User: The target is a DUF6193 family natural product biosynthesis protein from an unclassified Streptomyces: MESIEEEAGSADESVAAKWADVLSCDPDLIDRAVPRTAYSHLSLRQFYPMVGHGVLFLRRSTRWPYARDVATAYPLFKGGYRVFRDSDRTELGEVDTVEEAYALIAAHLPDDCGRPSR

The starting binder is a nanobody: QVQLVESGGGSVQAGGSLRLSCAASGNISSIDTYGWFRQAPGKEREGVAALDTKIGVTYYADSVKGRFTVSLDNAKNTVYLQMNSLKPEDTALYYCAAAEDFDPLFGLDPEEYDYWGQGTQVTVSA

Predicted starting complex, target first:
Amino acid sequence: MESIEEEAGSADESVAAKWADVLSCDPDLIDRAVPRTAYSHLSLRQFYPMVGHGVLFLRRSTRWPYARDVATAYPLFKGGYRVFRDSDRTELGEVDTVEEAYALIAAHLPDDCGRPSR
Amino acid sequence: QVQLVESGGGSVQAGGSLRLSCAASGNISSIDTYGWFRQAPGKEREGVAALDTKIGVTYYADSVKGRFTVSLDNAKNTVYLQMNSLKPEDTALYYCAAAEDFDPLFGLDPEEYDYWGQGTQVTVSA
Repeated sequence: MESIEEEAGSADESVAAKWADVLSCDPDLIDRAVPRTAYSHLSLRQFYPMVGHGVLFLRRSTRWPYARDVATAYPLFKGGYRVFRDSDRTELGEVDTVEEAYALIAAHLPDDCGRPSR
Repeated sequence: QVQLVESGGGSVQAGGSLRLSCAASGNISSIDTYGWFRQAPGKEREGVAALDTKIGVTYYADSVKGRFTVSLDNAKNTVYLQMNSLKPEDTALYYCAAAEDFDPLFGLDPEEYDYWGQGTQVTVSA
């Protein structure tokens, strides 16, 4: 098993394992509709999912420093989501549903977007 | 070049409320996020709440969600922490902090913060 192939397989395995963890996590940590909706988009499954403060972050790196150029859906107290890309501080929109939020994220992926780099 | 001065601490009975203030001065236009932290005797400093001034979102520790609210008065450059339904476990020295470059994923991690106040004591009696 060559290190290049093992490295690529290891990154894919890390992402898949992390999605399994996030999709089954304690609903007190995050509304499970959020990661389930993100996962319904094939283009988003390739990103490393991380949960913090009730928010799902999708990152292009499995290790620090994490790229921040995939937009994040921030839940609002009033309901709905503010969709924001941290890397260039761009608000993509404010939407009412998690489905709209992830459709917007999937439509605005970075041009050189791909699976997380190592 | 950023100064943070906390005030509003004190003693209160369990179930009571307090509002902490943090006056920010200096080169505050570079601040992305303000945070509130606390440290009880014999414990590590822990994140309580944070407010990202550019995105306009707030973060809370699970232990204070629904009870504490962070806010910013831009005219006064003052960050507030409204603490309701206080419990003896909330007794601690409370710190205001500020960060210039900030990853929201780590928003309650003290290592993300560049500037710190001196702290204000909150004591909650049973």

How does it sit?

Advisor: All structures and binding effects here are computed, not measured. Numbering runs sequentially along each chain, without an antibody scheme.

The binder's CDR3 places D101 and D103 in salt bridges with target R68 and R59, respectively, while P104 and L105 pack on a strand surface including target M50, F57 and Y74. CDR2 rests against target H53, Y74, R82, F84 and R89, and D32 in CDR1 pairs with target R89.

User: D103E in the binder would impair recognition of the target. True?

Advisor: True, predicted recognition falls sharply. D103 pairs with target R59 and packs against R68. Glutamate keeps the charge, but no reliable pose emerges, so its extra length may be awkward in this setting.

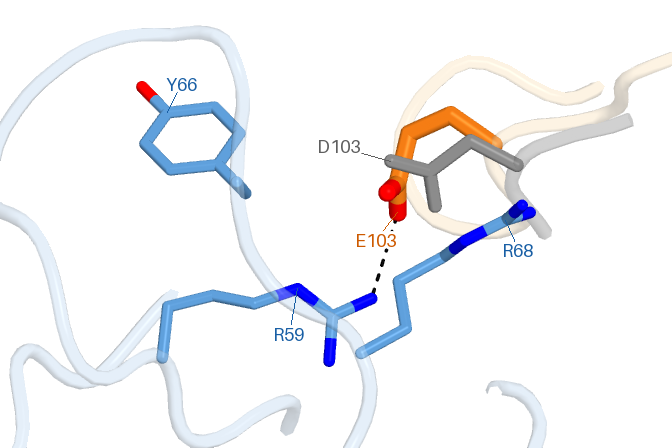
D103E beside target R59, Y66 and R68, with the old side chain gray, the new one orange and target residues blue. The close-ups each come from a single predicted structure, whose polar contacts are dashed; the text follows the consensus of the predictions, so the two can differ.

User: I'm thinking about D103Q. Worth it?

Advisor: Probably not; binding is predicted to fall far below the starting design's. Glutamine cannot form the salt bridge with target R59, a plausible cost, though the placement is too uncertain to confirm it.

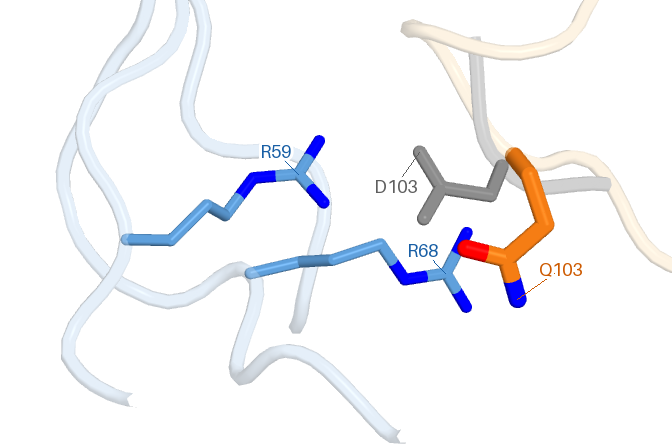
D103Q laid onto the earlier pose, with target R59 and R68.

User: Does Y59E enhance affinity over the starting design?

Advisor: No, predicted affinity is diminished. This CDR2 tyrosine packs against target H53. Glutamate offers no ring for that contact, which may explain why the design finds no dependable position.

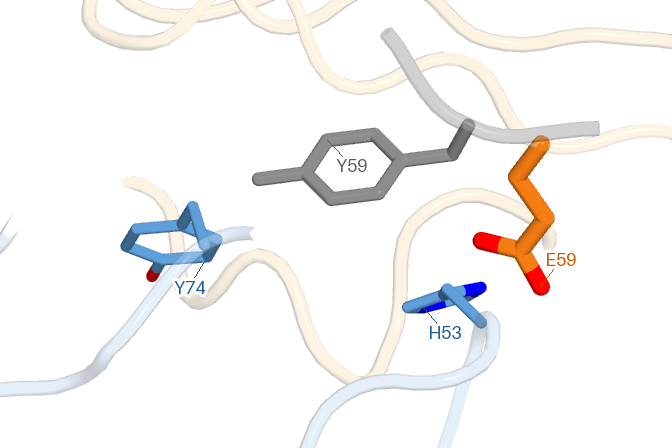
Y59E with target H53 and Y74.

User: A colleague thinks F106I binds more poorly than the starting design. Is that so?

Advisor: Yes, much more poorly in the predictions. F106 in CDR3 lies against target Y66. Isoleucine is hydrophobic too, yet the pose becomes uncertain, suggesting that aromatic shape matters here.

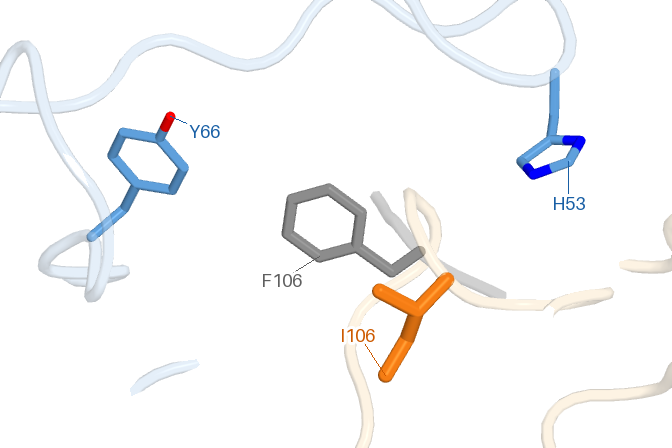
F106I with target H53 and Y66.

User: Does V57Y bind more tightly or more loosely?

Advisor: More tightly, as modelled. The CDR2 valine packs only on target Y74. Tyrosine keeps that contact, reaches target V55 and P75, and hydrogen bonds to the backbone of target H53. A larger ring with a polar tip seems to suit this spot. V57Y becomes the current lead.

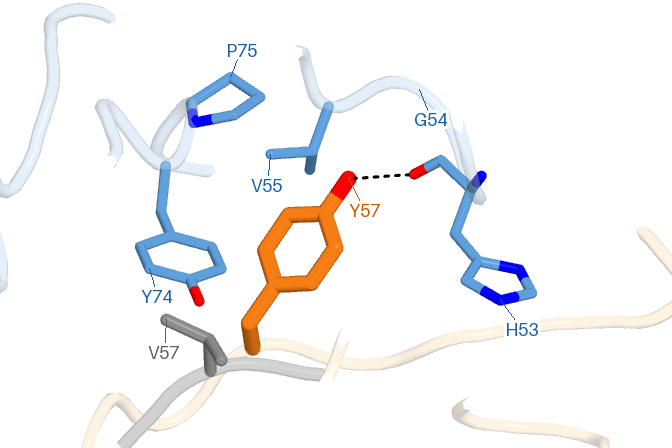
V57Y with target H53, G54, V55, Y74 and P75.

User: Should I prioritize K54Q/D103V on that lead?

Advisor: No, predicted binding drops steeply, with no trustworthy pose. Binder K54 packs on target F84 and R89. Glutamine would remove its like-charge repulsion with R89, but valine at 103 gives up the salt bridge to target R59. Their separate effects are unknown.

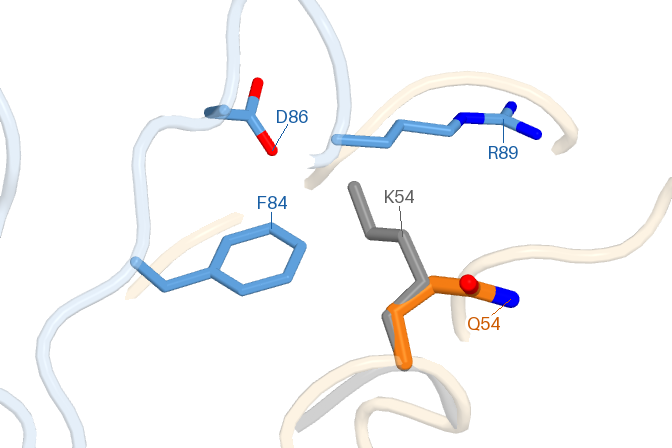
K54Q laid onto the earlier pose, with target F84, D86 and R89.

User: I55P/D103E would impair recognition. True?

Advisor: Not true; recognition is predicted to improve. Proline in CDR2 loses isoleucine's packing on target R82 but keeps the backbone hydrogen bond to it and the packing on target Y74 and F84. E103 holds the salt bridge to target R59 and packs on W64 instead of R68. Binder D32 gains a backbone hydrogen bond and D52 a salt bridge, both with target R89, while L105 reaches target Y66.

D103E alone fares badly in the starting design, so its effect appears to depend on context, here including Y57 and P55. Both substitutions join the current lead.

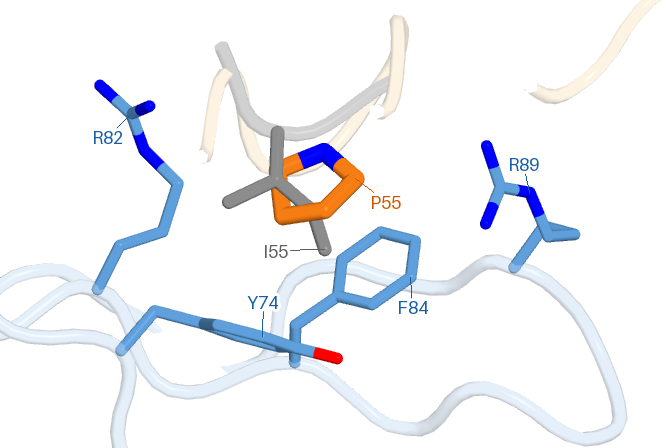
I55P with target Y74, R82, F84 and R89.

User: What about D109M? Worth it?

Advisor: Not for binding; little change is expected. Neither aspartate nor methionine at this CDR3 position makes lasting contact with the target. The lead keeps D109.

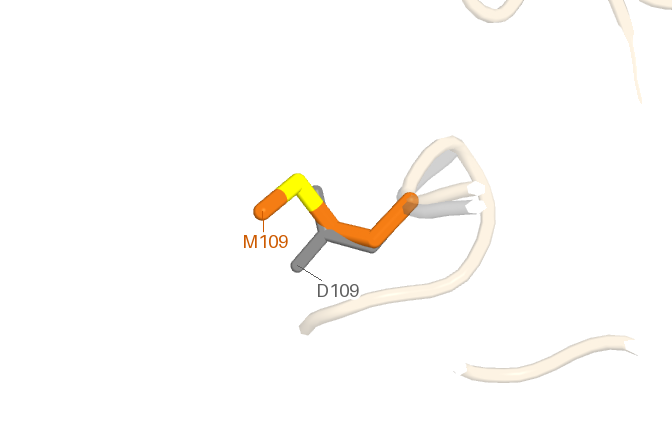
D109M, with no target residue close enough to draw.

User: Does F102E/G107S show enhanced affinity over the current lead?

Advisor: No, computed affinity is greatly diminished and the pose is unresolved. In CDR3, F102 has a backbone hydrogen bond to target R68, and G107 only grazes target H53. Losing the ring or adding serine could disturb the loop, but neither can be singled out.

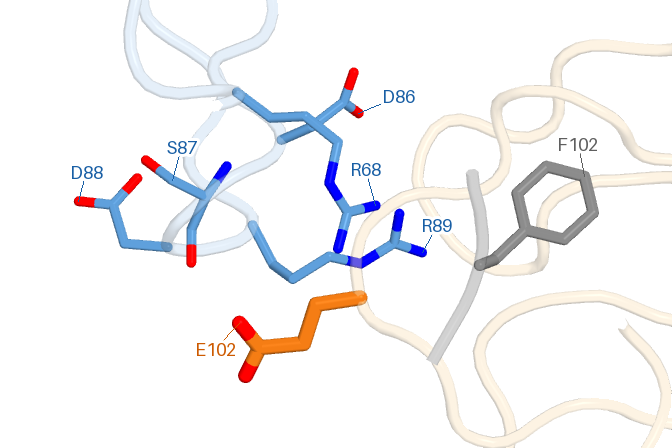
F102E laid onto the earlier pose, with target R68, D86, S87, D88 and R89.

User: My colleague expects P55K to bind more poorly than the lead. Do you agree?

Advisor: Yes, a large loss is predicted, with no convincing placement. P55 fits against target Y74 and F84. A long, positive lysine probably suits that aromatic patch poorly, especially with target R82 nearby.

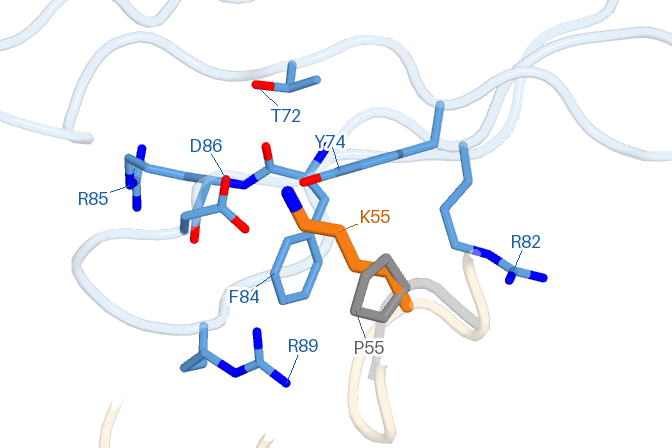
P55K laid onto the earlier pose, with target T72, Y74, R82, F84, R85, D86 and R89.

User: Is P104D/G107D tighter or looser than the lead?

Advisor: Far looser, by prediction. Binder P104 packs on target F57, and G107 brushes target H53. Two more carboxylates may sit badly against those rings or reshape CDR3. With no settled pose and both changed together, the cause stays open.

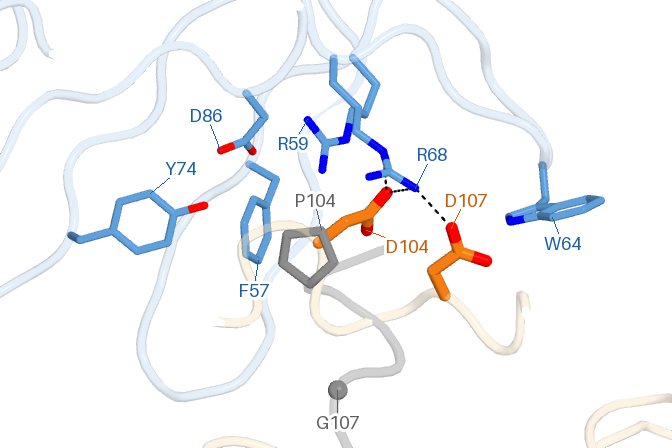
P104D/G107D with target F57, R59, W64, R68, Y74 and D86.

User: Should I prioritize G107P?

Advisor: Yes, predicted binding rises. Proline turns glycine's glancing touch into packing against target H53, although binder L105 loses its backbone hydrogen bond to H53 and L108 its packing there. The new contact, perhaps with a stiffer loop, seems to outweigh those losses. G107P enters the current lead.

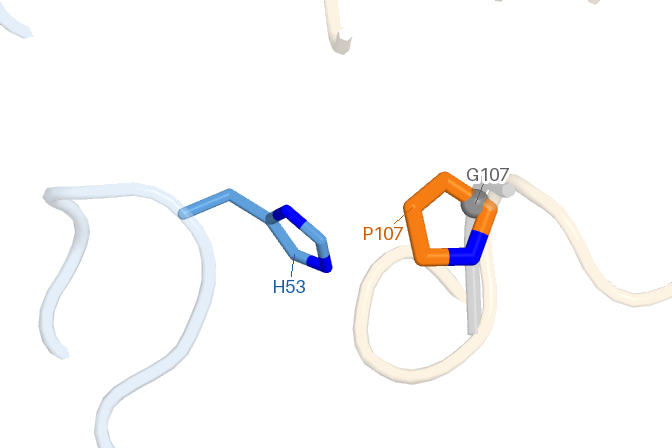
G107P with target H53.

User: E100L would impair recognition. True?

Advisor: True, predicted recognition is severely impaired, and the binder cannot be placed reliably. E100 in CDR3 has no persistent target contact, so the contacts do not explain this.

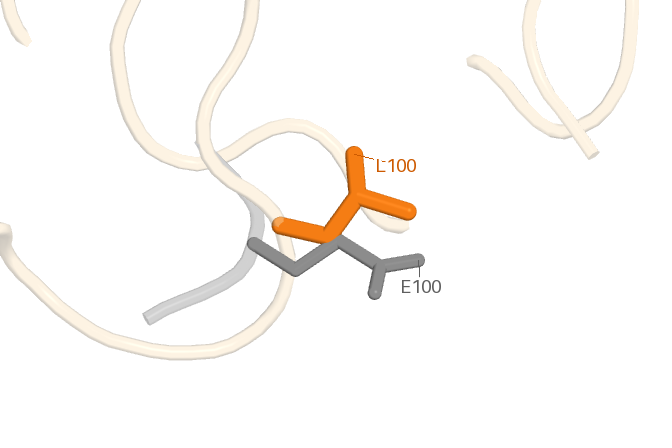
E100L laid onto the earlier pose, with no target residue close enough to draw.

User: I'm considering D109M again, now alongside P107. Worth it?

Advisor: Not for binding, which is again expected to stay about level. Neither side chain engages the target steadily, and the lead is unchanged.

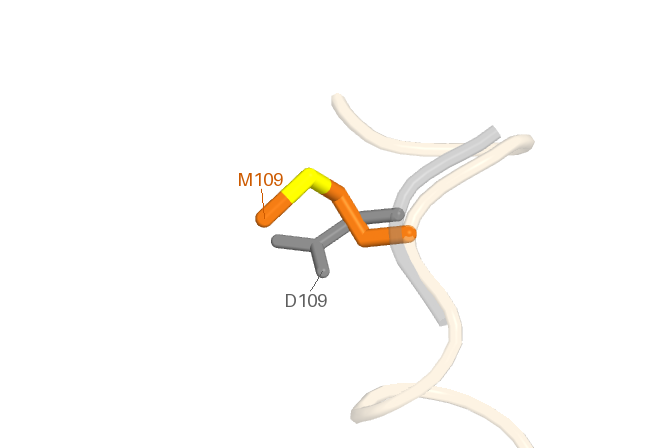
D109M, with no target residue near enough to show.

User: Does T33A/T58A enhance affinity over the lead?

Advisor: Yes, modelled affinity is enhanced. Neither position, in CDR1 and CDR2 respectively, holds a target contact before or after. Binder E103, however, gains a salt bridge with target R68. The smaller side chains may let the loops settle differently, though neither can take individual credit. Both carry forward.

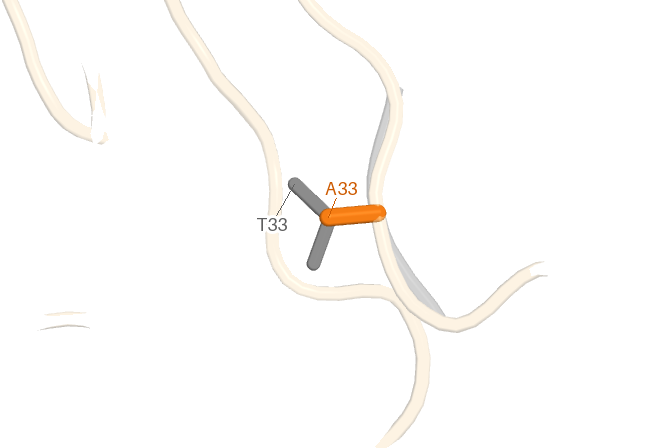
T33A, with no target residue close enough to draw.

User: My colleague suspects P55F binds more poorly than this lead. Is that true?

Advisor: Yes, predicted binding is much weaker. Phenylalanine keeps proline's contacts with target R82 and F84 but loses Y74. Binder T53 loses its hydrogen bond to target R89, K54 leaves target F84, and Y57 shifts its hydrogen bond from the backbone of target H53 to that of P75. The bulky ring seems to displace CDR2.

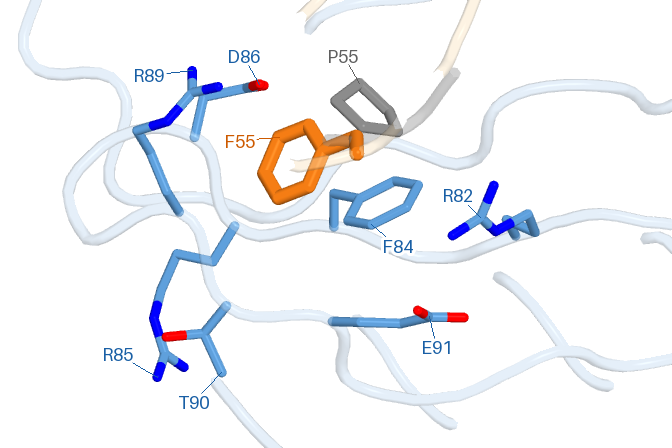
P55F with target R82, F84, R85, D86, R89, T90 and E91.

User: Would D52E bind more tightly or more loosely than the lead?

Advisor: Much more loosely, according to the predictions. D52 in CDR2 pairs with target R89 while lying near the like-charged target D86. Glutamate stays near D86 but loses the salt bridge, and binder D32 loses its backbone hydrogen bond to R89. The shorter reach appears to matter.

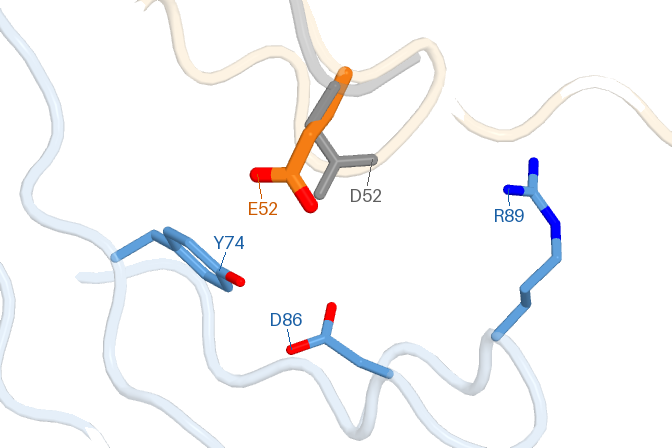
D52E with target Y74, D86 and R89.

User: Which design is best overall, and what does this target want?

Advisor: The best carries T33A/I55P/V57Y/T58A/D103E/G107P, with a confidently modelled interface and far better predicted binding than the start: QVQLVESGGGSVQAGGSLRLSCAASGNISSIDAYGWFRQAPGKEREGVAALDTKPGYAYYADSVKGRFTVSLDNAKNTVYLQMNSLKPEDTALYYCAAAEDFEPLFPLDPEEYDYWGQGTQVTVSA

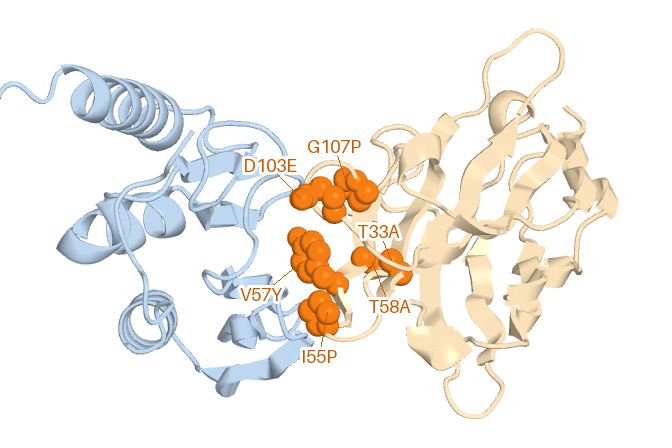
The final complex, with the target pale blue, the binder pale orange and side chains that differ from the start as orange spheres.

The predictions favor acidic binder residues facing the target's arginines: D32 and D52 at R89, D101 at R68, and E103 at both R59 and R68. Length matters, with aspartate preferred at 52 and glutamate at 103 working only in the later setting.

They also favor closely fitted packing: compact P55 against target Y74 and F84, aromatic Y57 across target V55, Y74 and P75, P104 and L105 over target F57, and Y59 and P107 against target H53. The alanine pair at binder 33 and 58 appears to help indirectly, while methionine at 109 adds nothing.

In the binder, they argue against lysine or phenylalanine at 55, glutamate at 59, neutral residues at 103, and the paired changes F102E/G107S and P104D/G107D. E100 and F106 are also best kept, even though neither makes a steady target contact in the final design.